# A nanobody on a ketosteroid isomerase homolog: questions at the interface

What does this site ask of a binder? The target, a ketosteroid isomerase homolog from Alphaproteobacteria, offers a mixed surface. Greasy aromatic and aliphatic side chains sit beside polar threonines, acids and an arginine stand close together, and stretches of exposed backbone are open to hydrogen bonds. The problem is to bury the greasy parts without leaving charges or polar groups unpaired.

Structures and effects alike are computed: every outcome below rests on how a structure prediction model scores the interface, not on a laboratory measurement.

Target: MSDIAELEAAENARCNALMNNDVDGLAAMLADDLAHVHLNGNVDGKDAYLAGVRDRFRFLSVRRDNLQIRVIGDTAVMIGDLIQQTRTLETNTDFDIKAVTTQVWARQNGKWTLNTCHNALPA

Starting nanobody: QVQLVESGGGLVQAGGSLRLSCAASGFTFNPIELAWYRQAPGKEREWVAAILAFKDDAKYADSVKGRFTISRDNAKNTVYLQMNSLKPEDTAVYYCYVGSRGDYWGQGTQVTVSA

Numbering runs sequentially along each chain, so it differs from standard antibody schemes. The starting design is the first baseline.

## CDR3 beside Arg56, CDR1 beside the threonines

Q: Gly99, in the binder's CDR3, makes only slight contact with target Arg56. Does Gly99 to Ser impair binding of this binder to the target?

A: Yes, the model predicts impaired binding, and the baseline stays. Ser99 does hydrogen-bond to Arg56, and binder Phe54 trades Asn40 for Leu121. The contacts don't explain the loss.

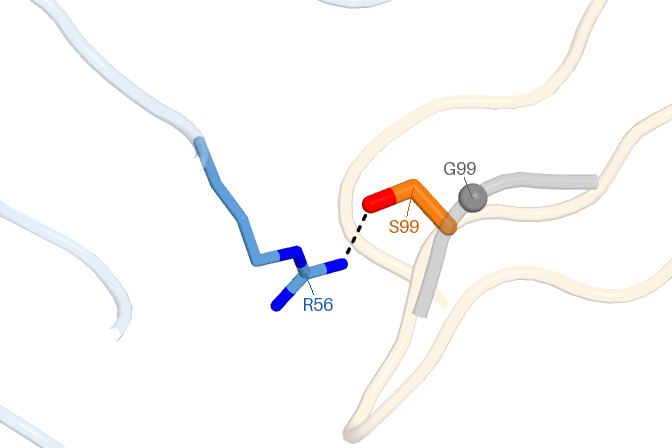
Gly99 to Ser, with the old side chain in gray, the new one in orange and target Arg56 in blue. Only one of the repeated predictions is pictured each time, with dashes for its possible hydrogen bonds; a bond that most other predictions lack is treated as absent in the text.

Q: Glu33, in CDR1, hydrogen-bonds to target Thr88, Thr91 and Thr93 and lies against Phe95. Is the Glu33 to Asp variant predicted to bind the target less well than the baseline?

A: Yes, much weaker binding is predicted, so Glu33 stays. The model finds no reliable placement for the variant. Asp keeps the charge but is shorter, so it probably reaches the threonines poorly.

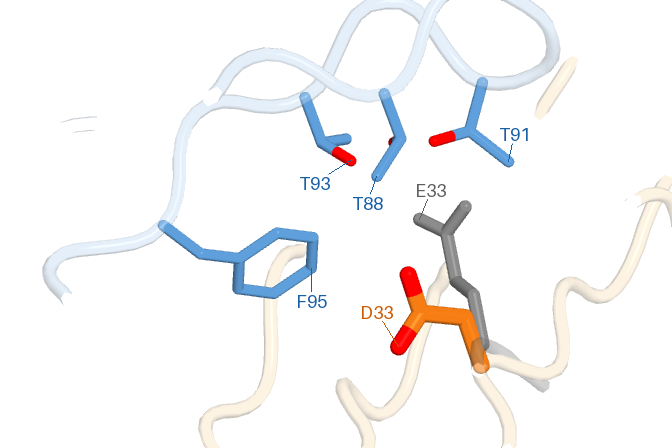
Glu33 to Asp, laid onto the earlier design's pose, with target Thr88, Thr91, Thr93 and Phe95.

Q: Asn30, also in CDR1, uses its backbone to hydrogen-bond to target Asn40 and Asn42, while its side chain bonds to the backbone of Asn40. Is binding gained or reduced with Asn30 to Pro?

A: Reduced, and by a wide margin, in the prediction; the baseline is unchanged. No trustworthy pose emerges. Proline has no backbone N-H and no polar side chain, so it likely cannot replace these bonds.

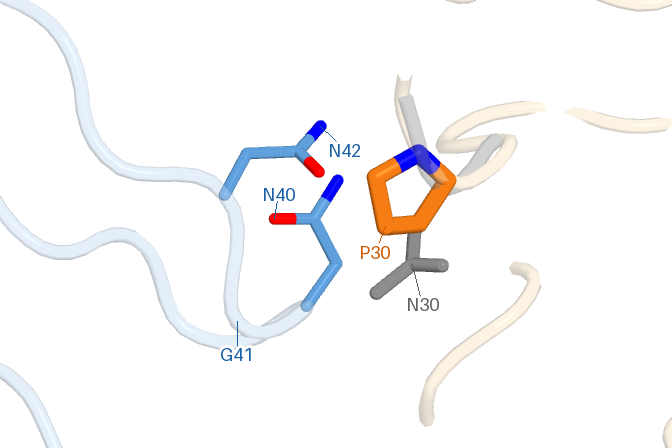
Asn30 to Pro, laid onto the earlier design's pose, with target Asn40, Gly41 and Asn42.

Q: Ser100, in CDR3, hydrogen-bonds to target Arg56 through its backbone. Does Ser100 to Asn impair binding?

A: Yes, impaired binding is predicted, and Ser100 is kept. Asn100 hydrogen-bonds to target Asn42 instead, but the Arg56 bond goes, as do the side-chain contacts of binder Asn30 with Asn40. The new bond seems not to repay those losses.

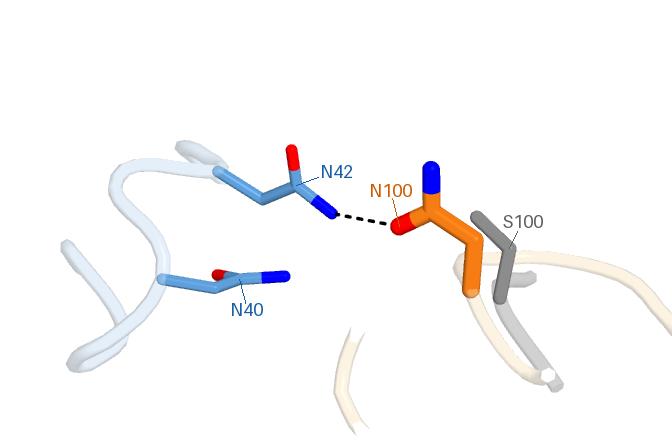
Ser100 to Asn, with target Asn40 and Asn42.

Q: Two substitutions now come together: Glu33 to Asp, and Tyr97 to Phe in CDR3. Glu33 holds the threonines; Tyr97 packs against target Glu90 and Thr91. Is this variant predicted to bind less well than the baseline?

A: Yes, far weaker binding is predicted, and neither change is kept. Again the model cannot place the binder dependably. Glu33 to Asp alone has a similarly large predicted cost, so the effect of losing the Tyr97 hydroxyl stays unknown.

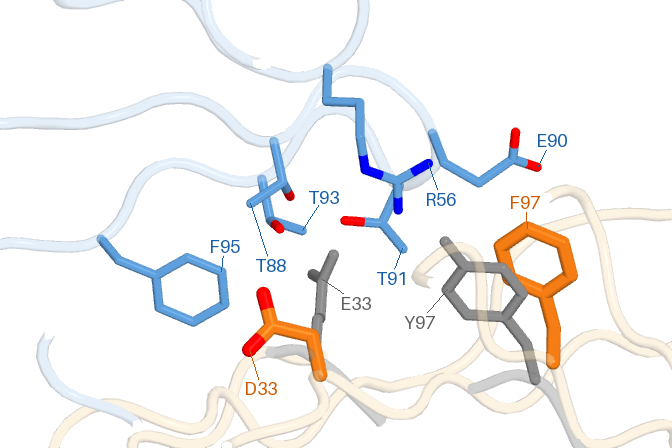
Glu33 to Asp and Tyr97 to Phe, laid onto the earlier design's pose, with target Arg56, Thr88, Glu90, Thr91, Thr93 and Phe95.

## The CDR2 tip and the CDR3 loop

Q: Phe54, at the CDR2 tip, packs on target Leu39 and Asn40. Arg101, in CDR3, forms a salt bridge with Asp44 and hydrogen-bonds to the backbone of Val43. Is binding gained or reduced with Phe54 to Gly plus Arg101 to Trp?

A: Reduced, with a large predicted drop; both original residues stay. The modelled pose is unreliable. The pair removes a greasy contact and a charge pairing at once, so neither loss can be blamed separately.

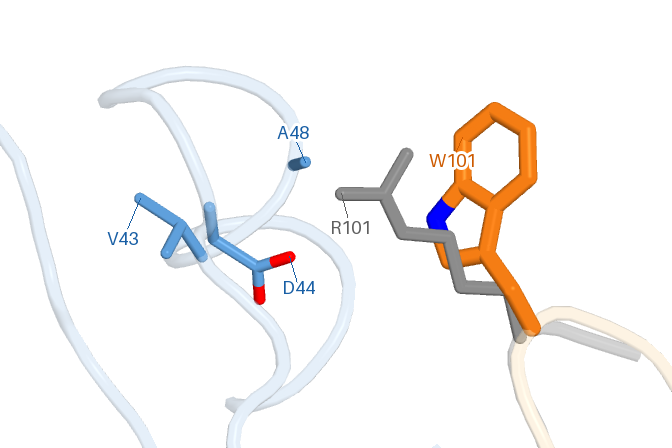
Arg101 to Trp, laid onto the earlier design's pose, with target Val43, Asp44 and Ala48.

Q: Phe54 is now changed by itself, again starting from its packing on Leu39 and Asn40. Does Phe54 to Met impair binding?

A: Yes, severely, according to the prediction, and Phe54 remains. The model gives no dependable position for Met54. Met is also greasy, so the flat aromatic ring itself may matter here.

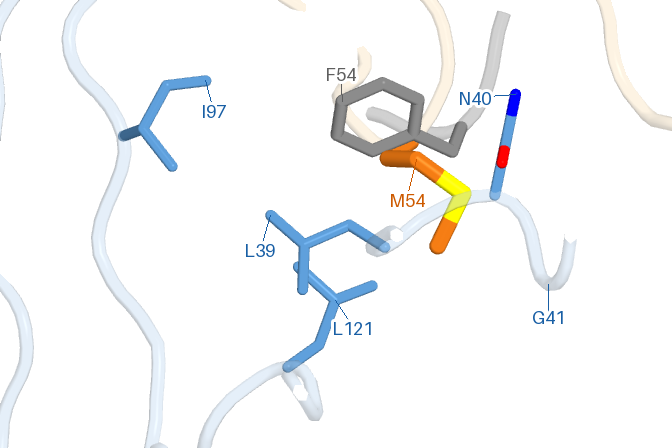
Phe54 to Met, laid onto the earlier design's pose, with target Leu39, Asn40, Gly41, Ile97 and Leu121.

Q: Gly102, in CDR3, only grazes target Arg56. Is the Gly102 to Glu variant predicted to bind less well than the baseline?

A: No; better binding is predicted, and Glu102 joins the baseline. The listed contact is still slight, so it explains little. A negative charge near Arg56 may help at a distance.

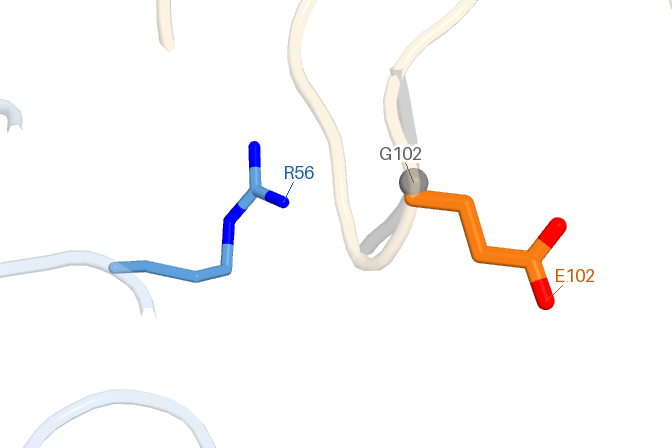
Gly102 to Glu, with target Arg56.

Q: Asn30 holds Asn40 and Asn42; Arg101 pairs with Asp44 and the backbone of Val43. Is binding gained or reduced with Asn30 to Arg plus Arg101 to Gly?

A: Reduced, again by a large predicted amount, so the baseline keeps both residues. No pose is trustworthy. The variant gives up the Arg101 salt bridge and swaps a compact polar side chain for a long charged one, but the two effects cannot be separated.

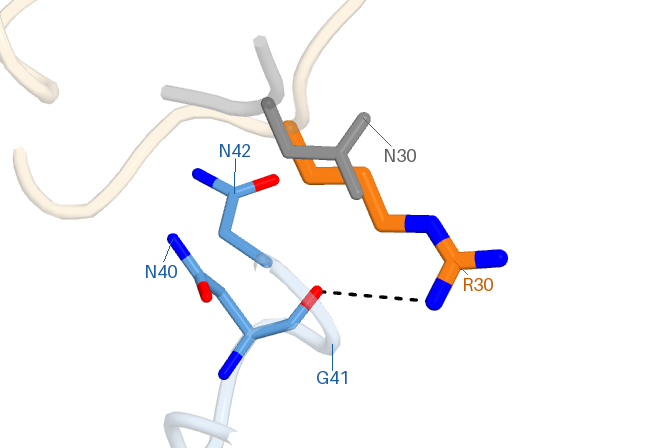
Asn30 to Arg, with target Asn40, Gly41 and Asn42.

Q: Gly99 still has little contact beyond a light touch on Arg56. Does Gly99 to Trp impair binding?

A: Yes, a large impairment is predicted, and Gly99 stays. Trp99 packs on target Arg56 and Phe57, and binder Tyr37 gains a hydrogen bond to Glu90. Yet Ile32 loses Phe57, Tyr97 loses Thr91, and Ser100 loses its backbone bond to Arg56. The bulky ring probably crowds out its neighbours.

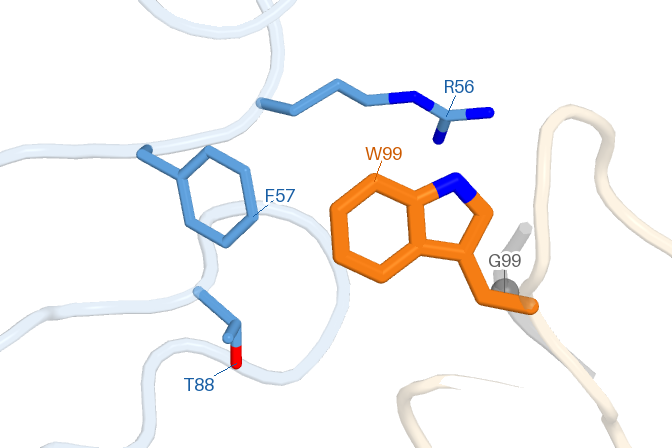
Gly99 to Trp, with target Arg56, Phe57 and Thr88.

## CDR1 and its CDR2 neighbour

Q: In CDR1, Phe29 packs on target Asn42 and Ile32 packs on Phe57. Is the variant with Phe29 to Asn and Ile32 to Phe predicted to bind less well than the baseline?

A: No; better binding is predicted, and both substitutions are carried forward. Phe32 now covers Phe57 and Thr88, while Asn29 only skims Asn42. Aromatic packing on Phe57 is a plausible benefit, but the pair was not separated.

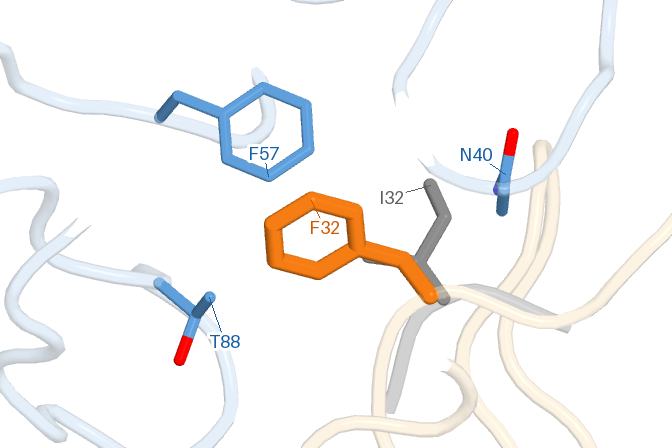
Ile32 to Phe, with target Asn40, Phe57 and Thr88.

Q: Lys55, in CDR2, makes only marginal contact with target Asp96 in the current baseline. Is binding gained or reduced with Lys55 to Leu?

A: Neither; the prediction is about the same, and Lys55 stays. Leu55 lightly touches Asp96 and Leu121, while binder Phe54 loses its packing on Leu121. With contacts this slight, the side chain probably matters little.

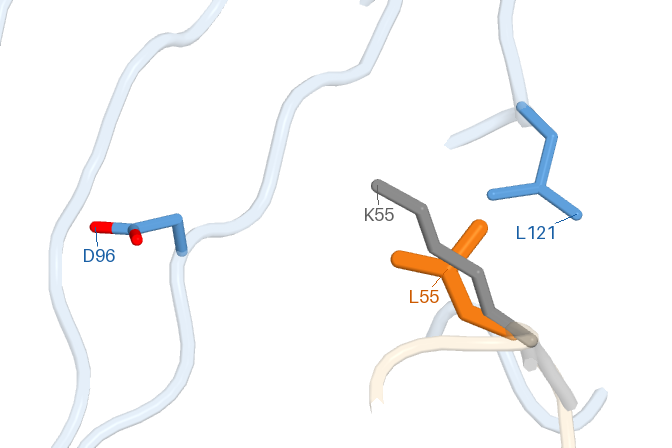
Lys55 to Leu, with target Asp96 and Leu121.

Q: Asn29, new to the baseline, rests lightly near target Asn42. Does Asn29 to Lys impair binding?

A: Yes, strongly, in the model's estimate; Asn29 is retained. The whole pose shifts, Lys29 finds no lasting partner, and Arg101 loses its bond to the Val43 backbone. A long, charged side chain may suit this spot poorly, though the contacts don't show why the binder moves.

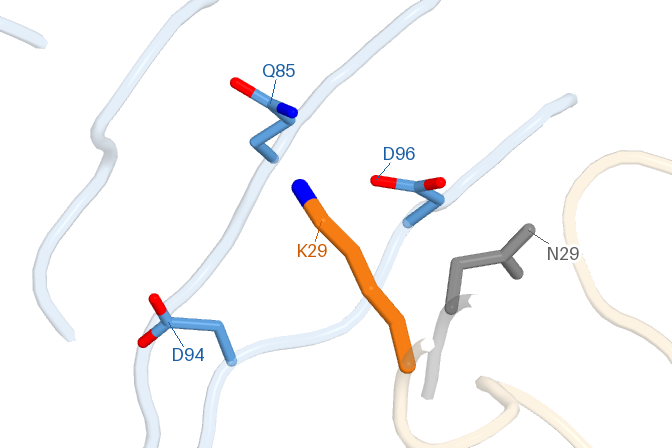
Asn29 to Lys, with the old binder laid onto the new pose and target Gln85, Asp94 and Asp96.

Q: Glu33 now hydrogen-bonds to Thr88 and Thr91 and still packs on Phe95, beside the new Phe32. Is Glu33 to Asp predicted to bind less well in this setting?

A: Yes, much weaker binding is predicted, and Glu33 stays. The pose is once more unreliable. The shorter acid fares badly in both backgrounds, which fits a need for Glu's reach.

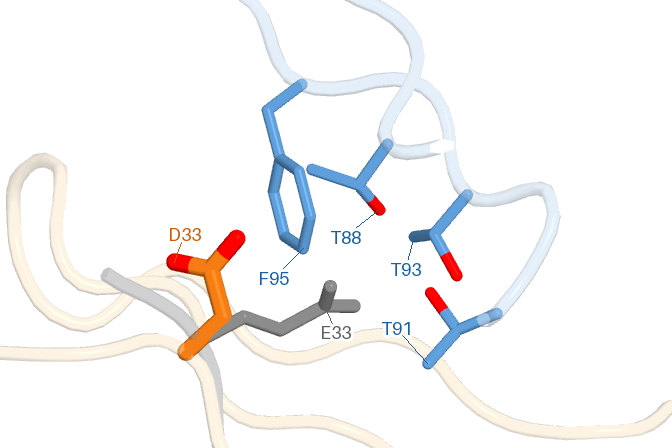
Glu33 to Asp, laid onto the earlier design's pose, with target Thr88, Thr91, Thr93 and Phe95.

## The CDR3 charges and the CDR2 strand

Q: Arg101 pairs with Asp44 and the Val43 backbone. Asp103 forms a salt bridge with Arg56 but sits near the like charge of Glu90. Is binding gained or reduced with Arg101 to Asp plus Asp103 to Asn?

A: Neither; predicted binding is about the same, and the baseline keeps both residues. Asp101 only brushes Arg56, while Asn103 hydrogen-bonds to Arg56 and Glu90. Relief of the Asp103–Glu90 repulsion may offset the lost Asp44 salt bridge.

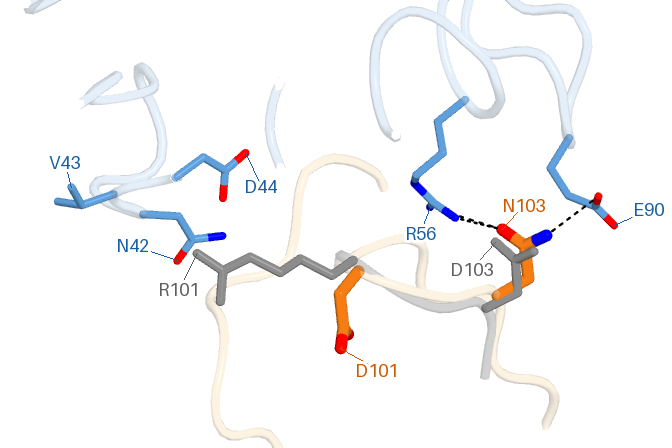
Arg101 to Asp and Asp103 to Asn, with target Asn42, Val43, Asp44, Arg56 and Glu90.

Q: Lys59, in CDR2, packs along target Thr93 and Phe95. Does Lys59 to Phe impair binding?

A: Yes, a large loss is predicted, and Lys59 stays. The model cannot settle the variant's pose. Phe lacks the positive charge and flexible chain of Lys, which may be what this spot needs.

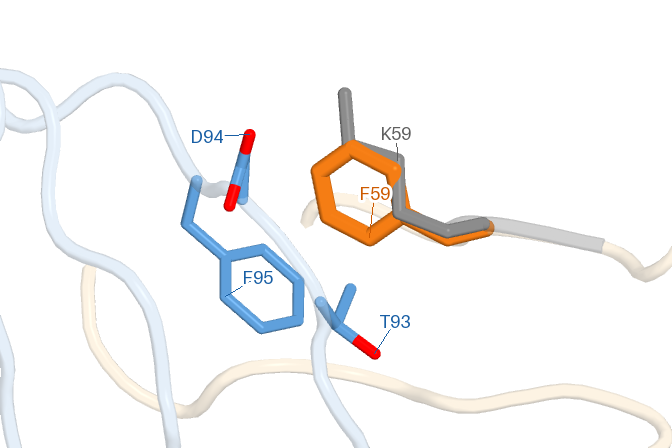
Lys59 to Phe, laid onto the earlier design's pose, with target Thr93, Asp94 and Phe95.

Q: Asp57, in CDR2, packs on target Phe95, with Asp96 next door. Is the Asp57 to Gln variant predicted to bind less well than the baseline?

A: No; better binding is predicted, and Gln57 enters the baseline. It keeps Phe95, adds packing on Asp96 and hydrogen-bonds to that residue's backbone. A neutral, longer side chain likely suits this acidic neighbourhood better.

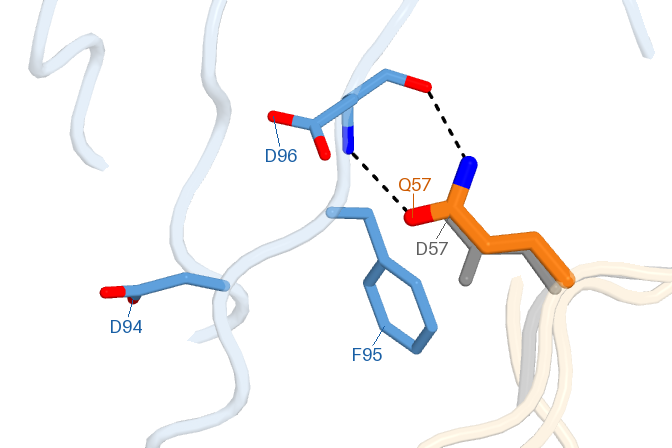
Asp57 to Gln, with target Asp94, Phe95 and Asp96.

## What this target wants from a binder

The overall best design carries Phe29 to Asn, Ile32 to Phe, Asp57 to Gln and Gly102 to Glu. It is predicted to bind far better than the starting nanobody, with a confidently modelled interface.

Final design: QVQLVESGGGLVQAGGSLRLSCAASGFTNNPFELAWYRQAPGKEREWVAAILAFKDQAKYADSVKGRFTISRDNAKNTVYLQMNSLKPEDTAVYYCYVGSREDYWGQGTQVTVSA

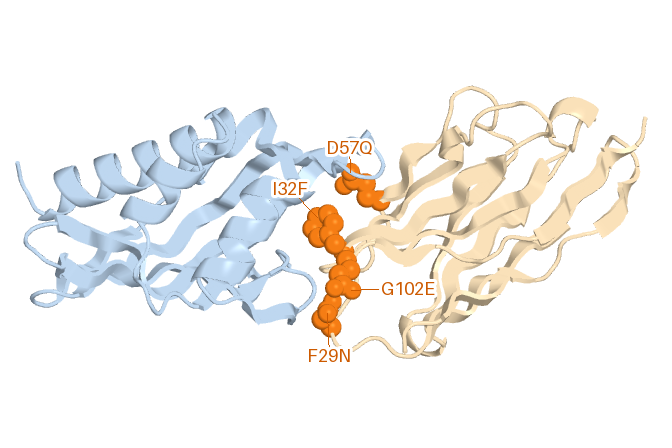
The whole final complex, target pale blue and binder pale orange, with the side chains that differ from the start as orange spheres.

Which positions carry the interface? The predictions favor Glu at 33, long enough to serve the threonines; Asp is a poor substitute. They favor Phe at 54 over Met, and Lys at 59 over Phe. At 30 they favor Asn, whose backbone and side chain both bond to the target; Pro fares badly, while Arg was tried only alongside another change.

Where is there room to improve? Gln at 57 is favored over Asp, beside Asp96. Glu at 102 is favored near Arg56, though its contacts explain little. Phe at 32 is promising against Phe57, but it arrived together with Asn29.

What should be avoided? The predictions disfavor Ser and especially Trp at 99, Asn at 100, and Lys at 29. Position 55 seems tolerant of Lys or Leu. Arg101 and Asp103 make charge pairs, yet changing both together costs little in the model. Arg101 to Trp or Gly appeared only in variants with large predicted losses, each beside a second substitution, so its own weight is unsettled. Tyr97 also remains an open question, since it was never changed alone.